Side-chain changes in an antibody Fv against Modifier of suppressor tRNAs

The target is Modifier of suppressor tRNAs, or possibly one domain of it: MTNVDKSHIRYLFSLVDDFLQDIKPKYIGKEVRLTHTRGYYKHIIEDVILRKGELCFKVCNYLEDGTYAGSQMVHDDKIIWMNIE

The starting Fv, with each chain numbered sequentially: VH: EVQLVESGGGLVQPGGSLRLSCAASGFTFSDSEMNWVRQAPGKGLEWVGEIFSESSDYTTHYAESVKGRFTISRDDSKNSLYLQMNSLKTEDTAVYYCARDVWTQRGELYYPSGFDPWGQGTTVTVSS VL: DIVMTQTPLSLSVTPGQPASISCKSSQSLLNSDGINFLNWVLQKPGQSPQRLIYEASNRASGVPDRFSGSGSGTDFTLKISRVEAEDVGVYYCMQGFRLPTFGQGTKLEIK

A model of the two together, with the target as the first chain:
């Protein structure tokens, strides 16, 4: 790979960053249900990242009184999407 | 046969470290959420922590009594669960069990339904 | 943490007689879908724990029908309609509503 232009590699990473910037508004702040859930009242997406070619979501858990009760990372297959629009 | 076998227990001095292993067989380990539970001599059961599957990015949670000192990890290629115990205290003396979460499916949702199976346990003694 | 309180802590029963164990939680274990995240666990002498009851009232596979669970919210009961010698051990309630916690255990002995 001695002739690979390093600017091509930087361009690729910039496309990933642009992609994430474009999709974050679709997800951040949205309420979801999880397939494997405990007694939490609701789950809110706080962040989204790309891992091994798949979207991975940081989901924050809340109790009925609004208290933050921790977070977890989940892949798409663990999310039950509600009325996102 | 669904089975969990713990190993790595022993005698260690306060402040020392020890690593426990749990070997799984008879089920798809990579799909399962796993737990460590301990039982001090003559005492009841105490949950230590959990680790989720890869689809939950191996998220871990710990009891307050061990947070910051214990680390749960897994190697799905070896069907193995681990508990790294650091800064051990005499109150960490116990039989340590690994256990698999059971989830009951209702439609698209899964609800926690306890632990099955449990391993046979491995004994950790923290004493000078 | 959700505190689980069992009563009695010890129980001595004549074979063939019923037994009843109470478990109270410091918070409701009933979620919005109507599911109680309460489990019962049995640890027989010298053995590892085993799953007995899940979702407050459902028997795990292989558990005899003389075991029944009831209750909702914060108050739960495990009943054994006719105690047998093999039922000796320590019974724990456990909540799965948040991070798991166990009751203190109830030791069942044969009188």
């Amino acid at each position: 790979m001695t002739n690979v232009d390093k600017s091509h590699i930087r361009y690729l990473f910039s496309l990933v960053d642009d992609f994430l910037q474009d999709i974050k508004p679709k997800y951040i702040g949205k309420e979801v249900r999880l397939t494997h859930t405990r007694g939490y009242y609701k789950h809110i997406i706080e962040d989204v990242i790309l891992r091994k070619g798949e979207l991975c979501f940081k989901v924050c858990n809340y109790l009925e009184d609004g208290t933050y009760a921790g977070s977890q990372m989940v892949h798409d297959d663990k999310i039950i999407w509600m009325n996102i629009e | 046969e669904v089975q969990l076998v713990e190993s790595g227990g022993g005698l260690v001095q306060p402040g020392g470290s020890l690593r426990l292993s749990c070997a799984a067989s008879g089920f798809t380990f990579s799909d399962s959420e796993m737990n460590w539970v301990r039982q001090a001599p003559g005492k009841g059961l105490e949950w230590v922590g959990e680790i989720f599957s890869e689809s939950s990015d191996y998220t871990t949670h710990y009891a307050e009594s061990v947070k910051g000192r214990f680390t749960i990890s897994r190697d799905d290629s070896k069907n193995s669960l681990y508990l790294q115990m650091n800064s051990l205290k005499t109150e960490d003396t116990a039989v340590y069990y690994c256990a698999r979460d059971v989830w009951t499916q209702r439609g698209e949702l899964y609800y926690p339904s306890g632990f099955d199976p449990w391993g046979q346990g491995t004994t950790v003694t923290v004493s000078s | 943490d959700i505190v689980m309180t069992q009563t009695p802590l010890s129980l001595s029963v004549t074979p063939g007689q019923p037994a009843s164990i109470s478990c109270k939680s410091s918070q409701s274990l009933l979620n919005s879908d109507g599911i109680n995240f309460l489990n019962w666990v049995l640890q027989k002498p010298g053995q590892s724990p085993q799953r007995l009851i899940y979702e407050a009232s459902n028997r795990a596979s292989g558990v005899p029908d003389r075991f029944s669970g009831s209750g909702s919210g914060t108050d739960f009961t495990l009943k054994i309609s006719r105690v047998e010698a093999e039922d000796v051990g320590v019974y724990y309630c456990m909540q799965g509503f948040r991070l798991p916690t166990f009751g203190q255990g109830t030791k069942l002995e044969i009188k």

All structures and outcomes here are computed rather than measured, so real binding may differ.

With light F37I installed in CDR-L1, the Fv is predicted to be an equivalent binder. The starting design cannot be placed on the target with confidence, so there are no reliable Phe37 contacts to compare. The isoleucine that replaces the ring finds no consistent partner, and the starting design remains the current lead.

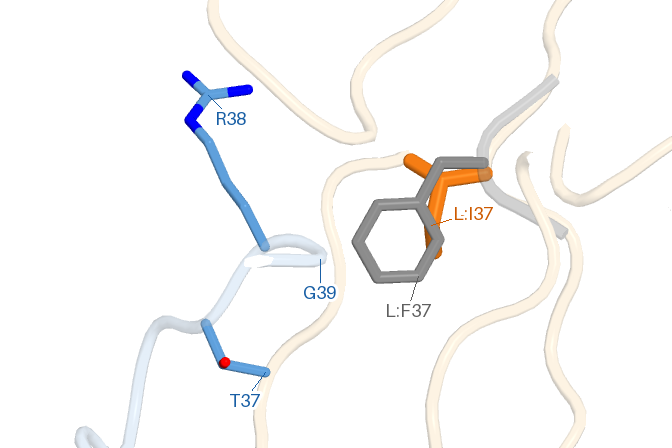
Light F37I, with the old side chain in gray, the new one in orange, and target Thr37, Arg38 and Gly39 in blue. Each close-up shows one of several predicted models, with close polar atoms joined by dashes; a bond that most other predictions lack is treated as absent in the text.

The change heavy Y110T, in CDR-H3, is expected to loosen the binder's hold on the target. Threonine keeps a hydroxyl group but gives up the broad aromatic surface of tyrosine. Neither version has a dependable position on the target, so contacts cannot explain the loss. The change is dropped.

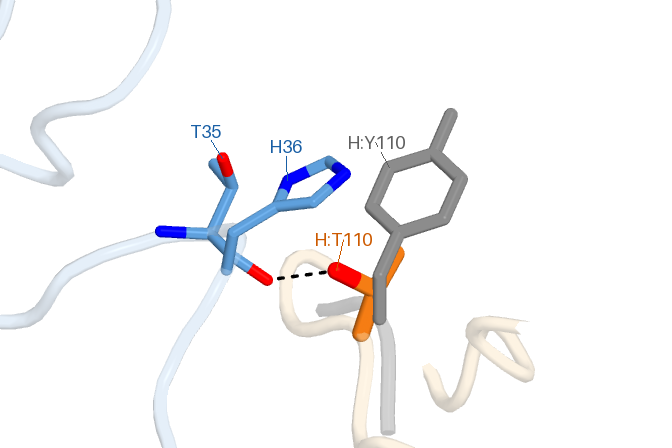
Heavy Y110T, shown with target Thr35 and His36.

Per the model, light R98T in CDR-L3 probably enhances recognition of the target by a large margin. Where the placement was uncertain, light Thr98 now rests against target Tyr40 and hydrogen-bonds through its backbone to target Arg38, both loop residues. A backbone bond does not require threonine, so the benefit may come from removing a long, positive side chain near the target's own arginine, letting the loops approach. This variant becomes the current lead.

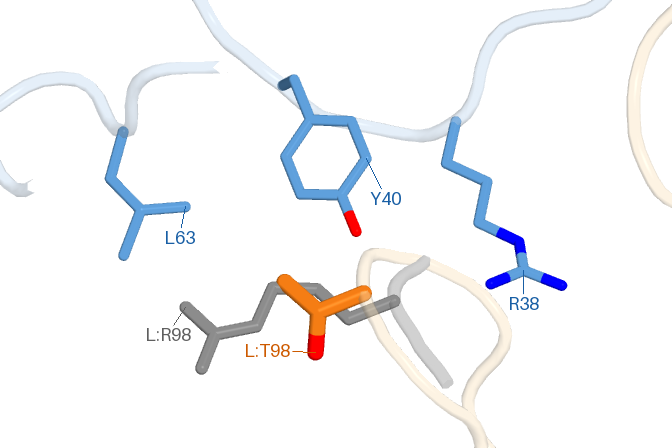
Light R98T, shown with target Arg38, Tyr40 and Leu63.

Introduced into this lead, heavy E108S in CDR-H3 is predicted to be neutral for binding. The glutamate lies against target Ile80, whereas the shorter serine only grazes that residue and target Thr35. Isoleucine offers a carboxylate no charged partner, and the packing that is lost appears to be worth little. The lead keeps Glu108.

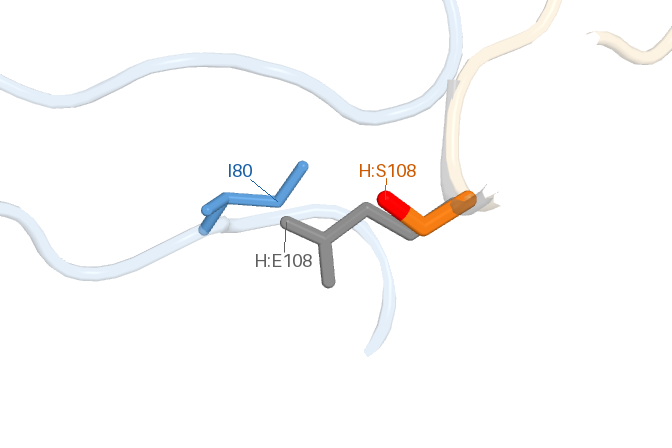
Heavy E108S, shown with target Ile80.

If the binder takes on light F37T, its predicted engagement with the target is preserved. In the current lead, the phenylalanine ring covers target loop residues Arg38 and Gly39, while threonine makes no lasting contact. A salt bridge between heavy Glu54 and target Lys52 also disappears. The contacts do not explain why these losses cost so little, a reminder that a visible interaction need not be an essential one. Light Phe37 stays.

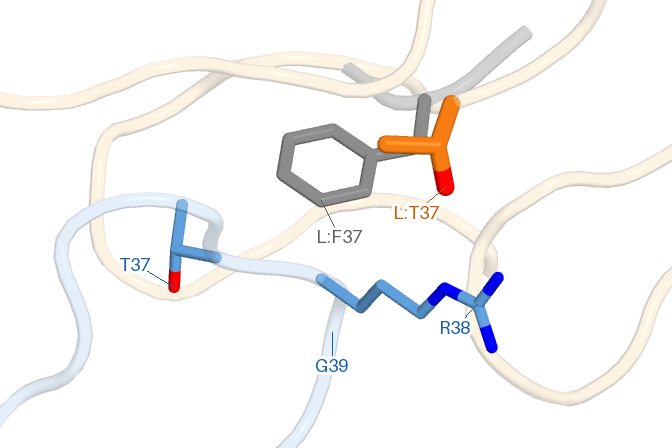
Light F37T, shown with target Thr37, Arg38 and Gly39.

With light F97Y in CDR-L3, computed affinity for the target is maintained. Both residues sit against target Gly39 and share a backbone-to-backbone hydrogen bond with it. Tyrosine adds a hydrogen bond to the same glycine's backbone. A polar group must give up water to make such a bond, which may be why there is no net gain. The change is not kept.

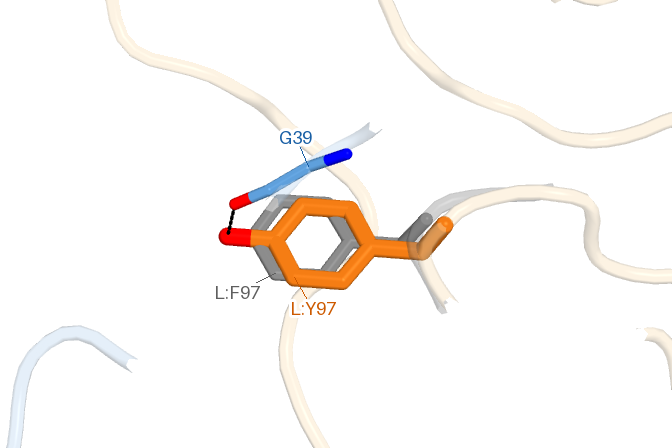
Light F97Y, shown with target Gly39.

With heavy Y110D installed, the Fv is expected to bind about as well as the current lead. Tyrosine lies against target Thr35 and His36, and its backbone hydrogen-bonds to that of Thr35. Aspartate keeps the backbone bond and the His36 packing, loses the Thr35 packing, and adds a hydrogen bond to His36. Elsewhere, heavy Glu33 gains packing and a hydrogen bond with target His36, heavy Trp103 meets target Thr37, and heavy Glu108 leaves target Ile80. Gains and losses seem to balance, and Tyr110 is retained.

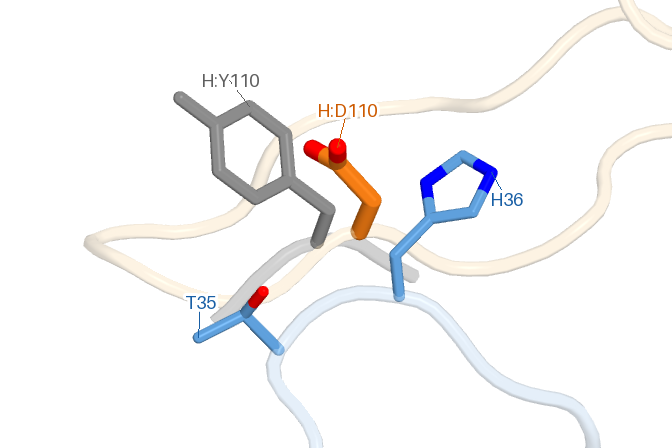
Heavy Y110D, shown with target Thr35 and His36.

The change light A60S, in CDR-L2, leaves the modelled hold neither tighter nor looser. Neither alanine nor serine makes consistent contact with the target, so the added hydroxyl has no evident partner there. A hydrogen bond appears from the backbone of light Gly96 to target Arg38, without apparent benefit. The current lead is unchanged.

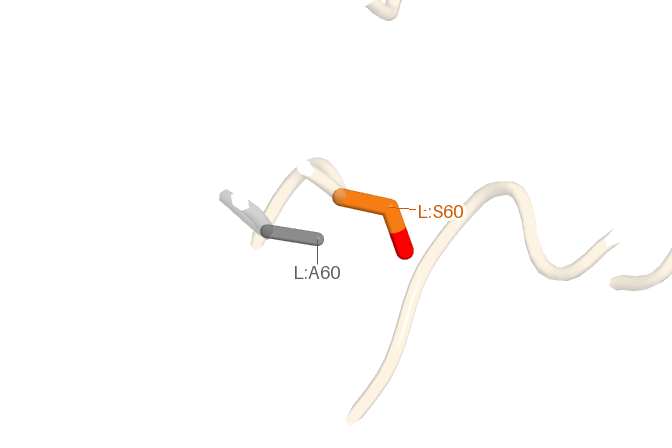
Light A60S, with no target residue close enough to be drawn.

Per the model, heavy E108L probably leaves recognition of the target intact. Leucine might seem a better match than glutamate for the hydrophobic target Ile80, but it loses that contact and merely brushes target Thr35. Matching chemistry helps only if the side chain points the right way. The bond from light Gly96 to target Arg38 appears here too, and the change is set aside.

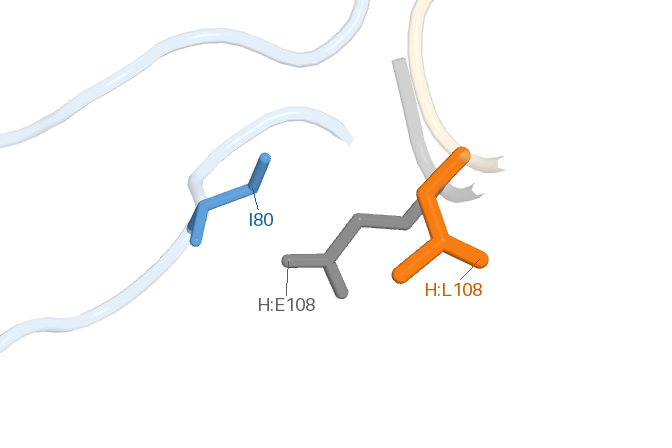
Heavy E108L, shown with target Ile80.

Introduced into the current lead, heavy E108A is a neutral change for predicted binding. Trimming glutamate to a methyl group reduces its packing against target Ile80 to a faint touch on that residue and target Thr35. Since serine, leucine and alanine all do about as well as glutamate, this side chain probably contributes little. Glu108 again stays.

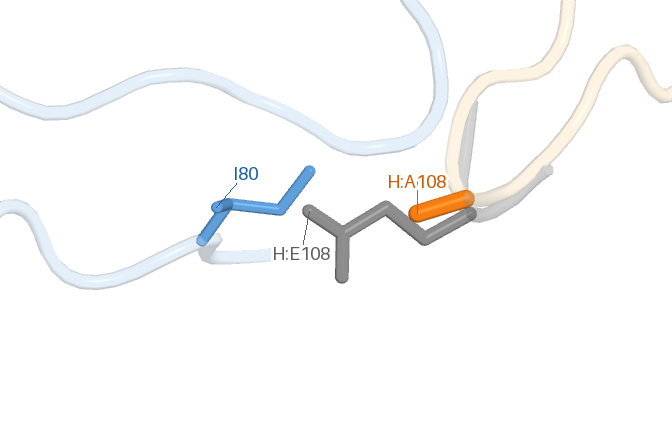
Heavy E108A, shown with target Ile80.

If the binder takes on heavy L109Y in CDR-H3, its engagement is expected to be preserved. Leucine lies against target Thr35 and Ile80. The larger tyrosine keeps Ile80 but exchanges Thr35 for target Arg33 and Leu34, and the light Gly96 backbone again bonds to target Arg38. The ring seems to trade one patch of loop for another of similar value, and the lead keeps Leu109.

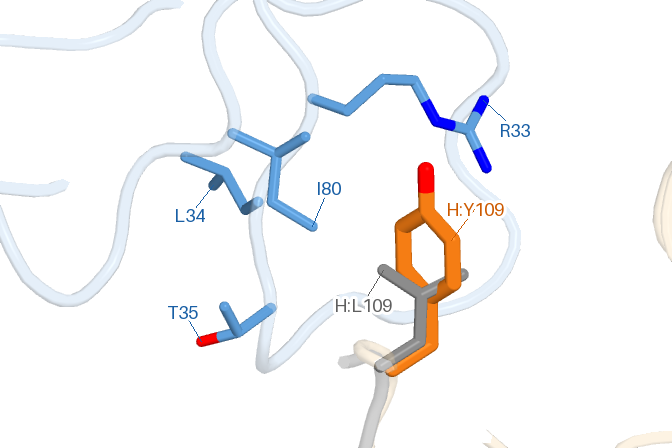
Heavy L109Y, shown with target Arg33, Leu34, Thr35 and Ile80.

With heavy Y110S, predicted affinity is maintained. Serine loses the tyrosine's packing against target Thr35 but still touches target His36, and its backbone bonds to the backbones of target Thr35 and now Thr37. Heavy Trp103 also meets target Thr37, and light Gly96 bonds to target Arg38. Together with aspartate, this suggests that in the current lead the main chain matters more here than the ring. Threonine fared worse, but that was before light R98T, so the cases are not directly comparable. Serine is not adopted.

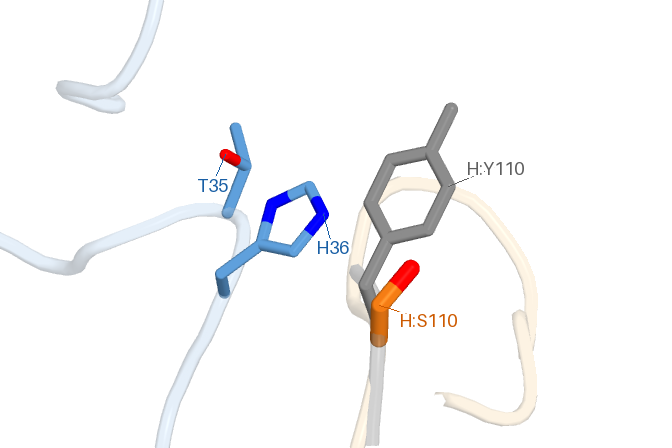
Heavy Y110S, shown with target Thr35 and His36.

With heavy E33Y installed in CDR-H1, the Fv is predicted to be a superior binder. The glutamate only skims target Lys78, whereas tyrosine settles against target His36. Elsewhere, heavy Phe52 gains contact with target Gln72, and light Asp33 loses a salt bridge to target Arg33. An aromatic ring against histidine plausibly offers more than a charge that never pairs closely with the lysine. This variant, which also carries light R98T, becomes the current lead.

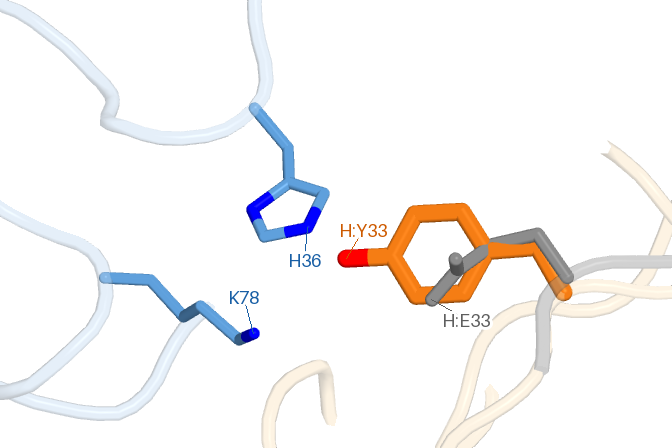
Heavy E33Y, shown with target His36 and Lys78.

The change heavy S53D, in CDR-H2, tightens the predicted hold on the target. Serine has no stable partner, but aspartate forms a salt bridge with target Lys78, which sits in a helix. Heavy Tyr33 and Ser55 now hydrogen-bond to that lysine as well, and Ser55 rests against target His75. The new negative charge may hold the flexible lysine where its neighbours can reach it. The change joins the current lead.

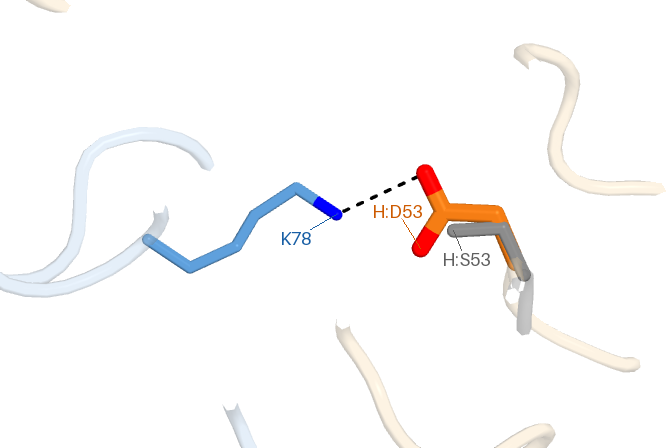
Heavy S53D, shown with target Lys78.

Per the model, light D33T in CDR-L1 probably leaves recognition of the target intact. The aspartate has only a glancing contact with target Arg33, and threonine has no persistent contact at all. The salt bridge here already disappeared with heavy E33Y, so there is presumably little left to lose. The change is not carried forward.

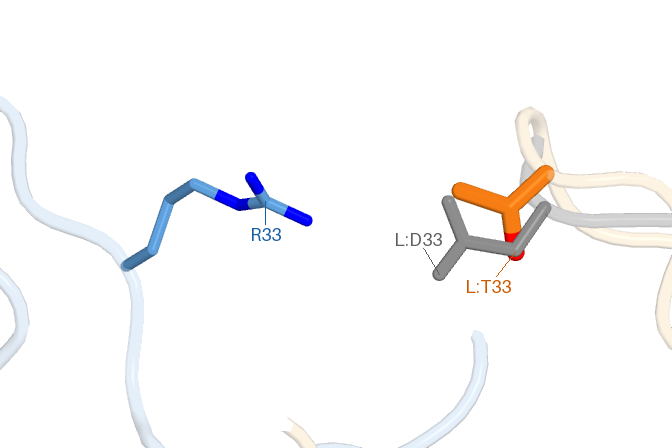
Light D33T, shown with target Arg33.

The best design overall combines light R98T, heavy E33Y and heavy S53D. It has a confidently modelled interface and is predicted to bind far better than the start.

Its sequence is: VH: EVQLVESGGGLVQPGGSLRLSCAASGFTFSDSYMNWVRQAPGKGLEWVGEIFDESSDYTTHYAESVKGRFTISRDDSKNSLYLQMNSLKTEDTAVYYCARDVWTQRGELYYPSGFDPWGQGTTVTVSS VL: DIVMTQTPLSLSVTPGQPASISCKSSQSLLNSDGINFLNWVLQKPGQSPQRLIYEASNRASGVPDRFSGSGSGTDFTLKISRVEAEDVGVYYCMQGFTLPTFGQGTKLEIK

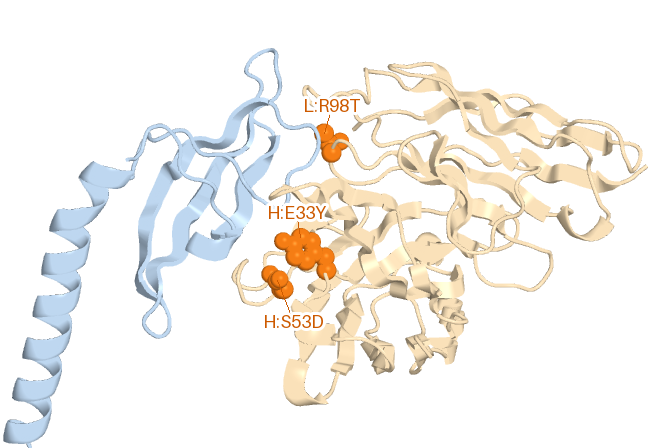
The whole final complex, with the target in pale blue, the binder in pale orange, and the side chains that differ from the start as orange spheres.

The predictions favor a binder that fits closely along the target loop from Thr35 to Tyr40. The largest gain comes at light position 98, where a small, uncharged threonine sits against target Tyr40. Nearby, heavy Glu50 pairs with target Arg38, heavy Pro112 and light Phe37 lie against that arginine, and either phenylalanine or tyrosine at light 97 meets target Gly39. Target His36 is well served by a tyrosine at heavy 33, alongside heavy Trp103 and Tyr110, whose backbone bonds to target Thr35.

They also favor an acidic side chain at heavy 53 for target Lys78, supported by hydrogen bonds from heavy Tyr33 and Ser55. Along the target's strands, heavy Asp57 pairs with target Arg51, while heavy Thr59 and His61 bond to the backbones of target Met73 and Ser71, though no variant tests these positions.

The choices to avoid are arginine at light 98 and, at least in the starting background, threonine at heavy 110. The substitutions tried at heavy 108 and 109 and at light 33, 37, 60 and 97 make little predicted difference, even when they add a hydrogen bond or a larger hydrophobic surface.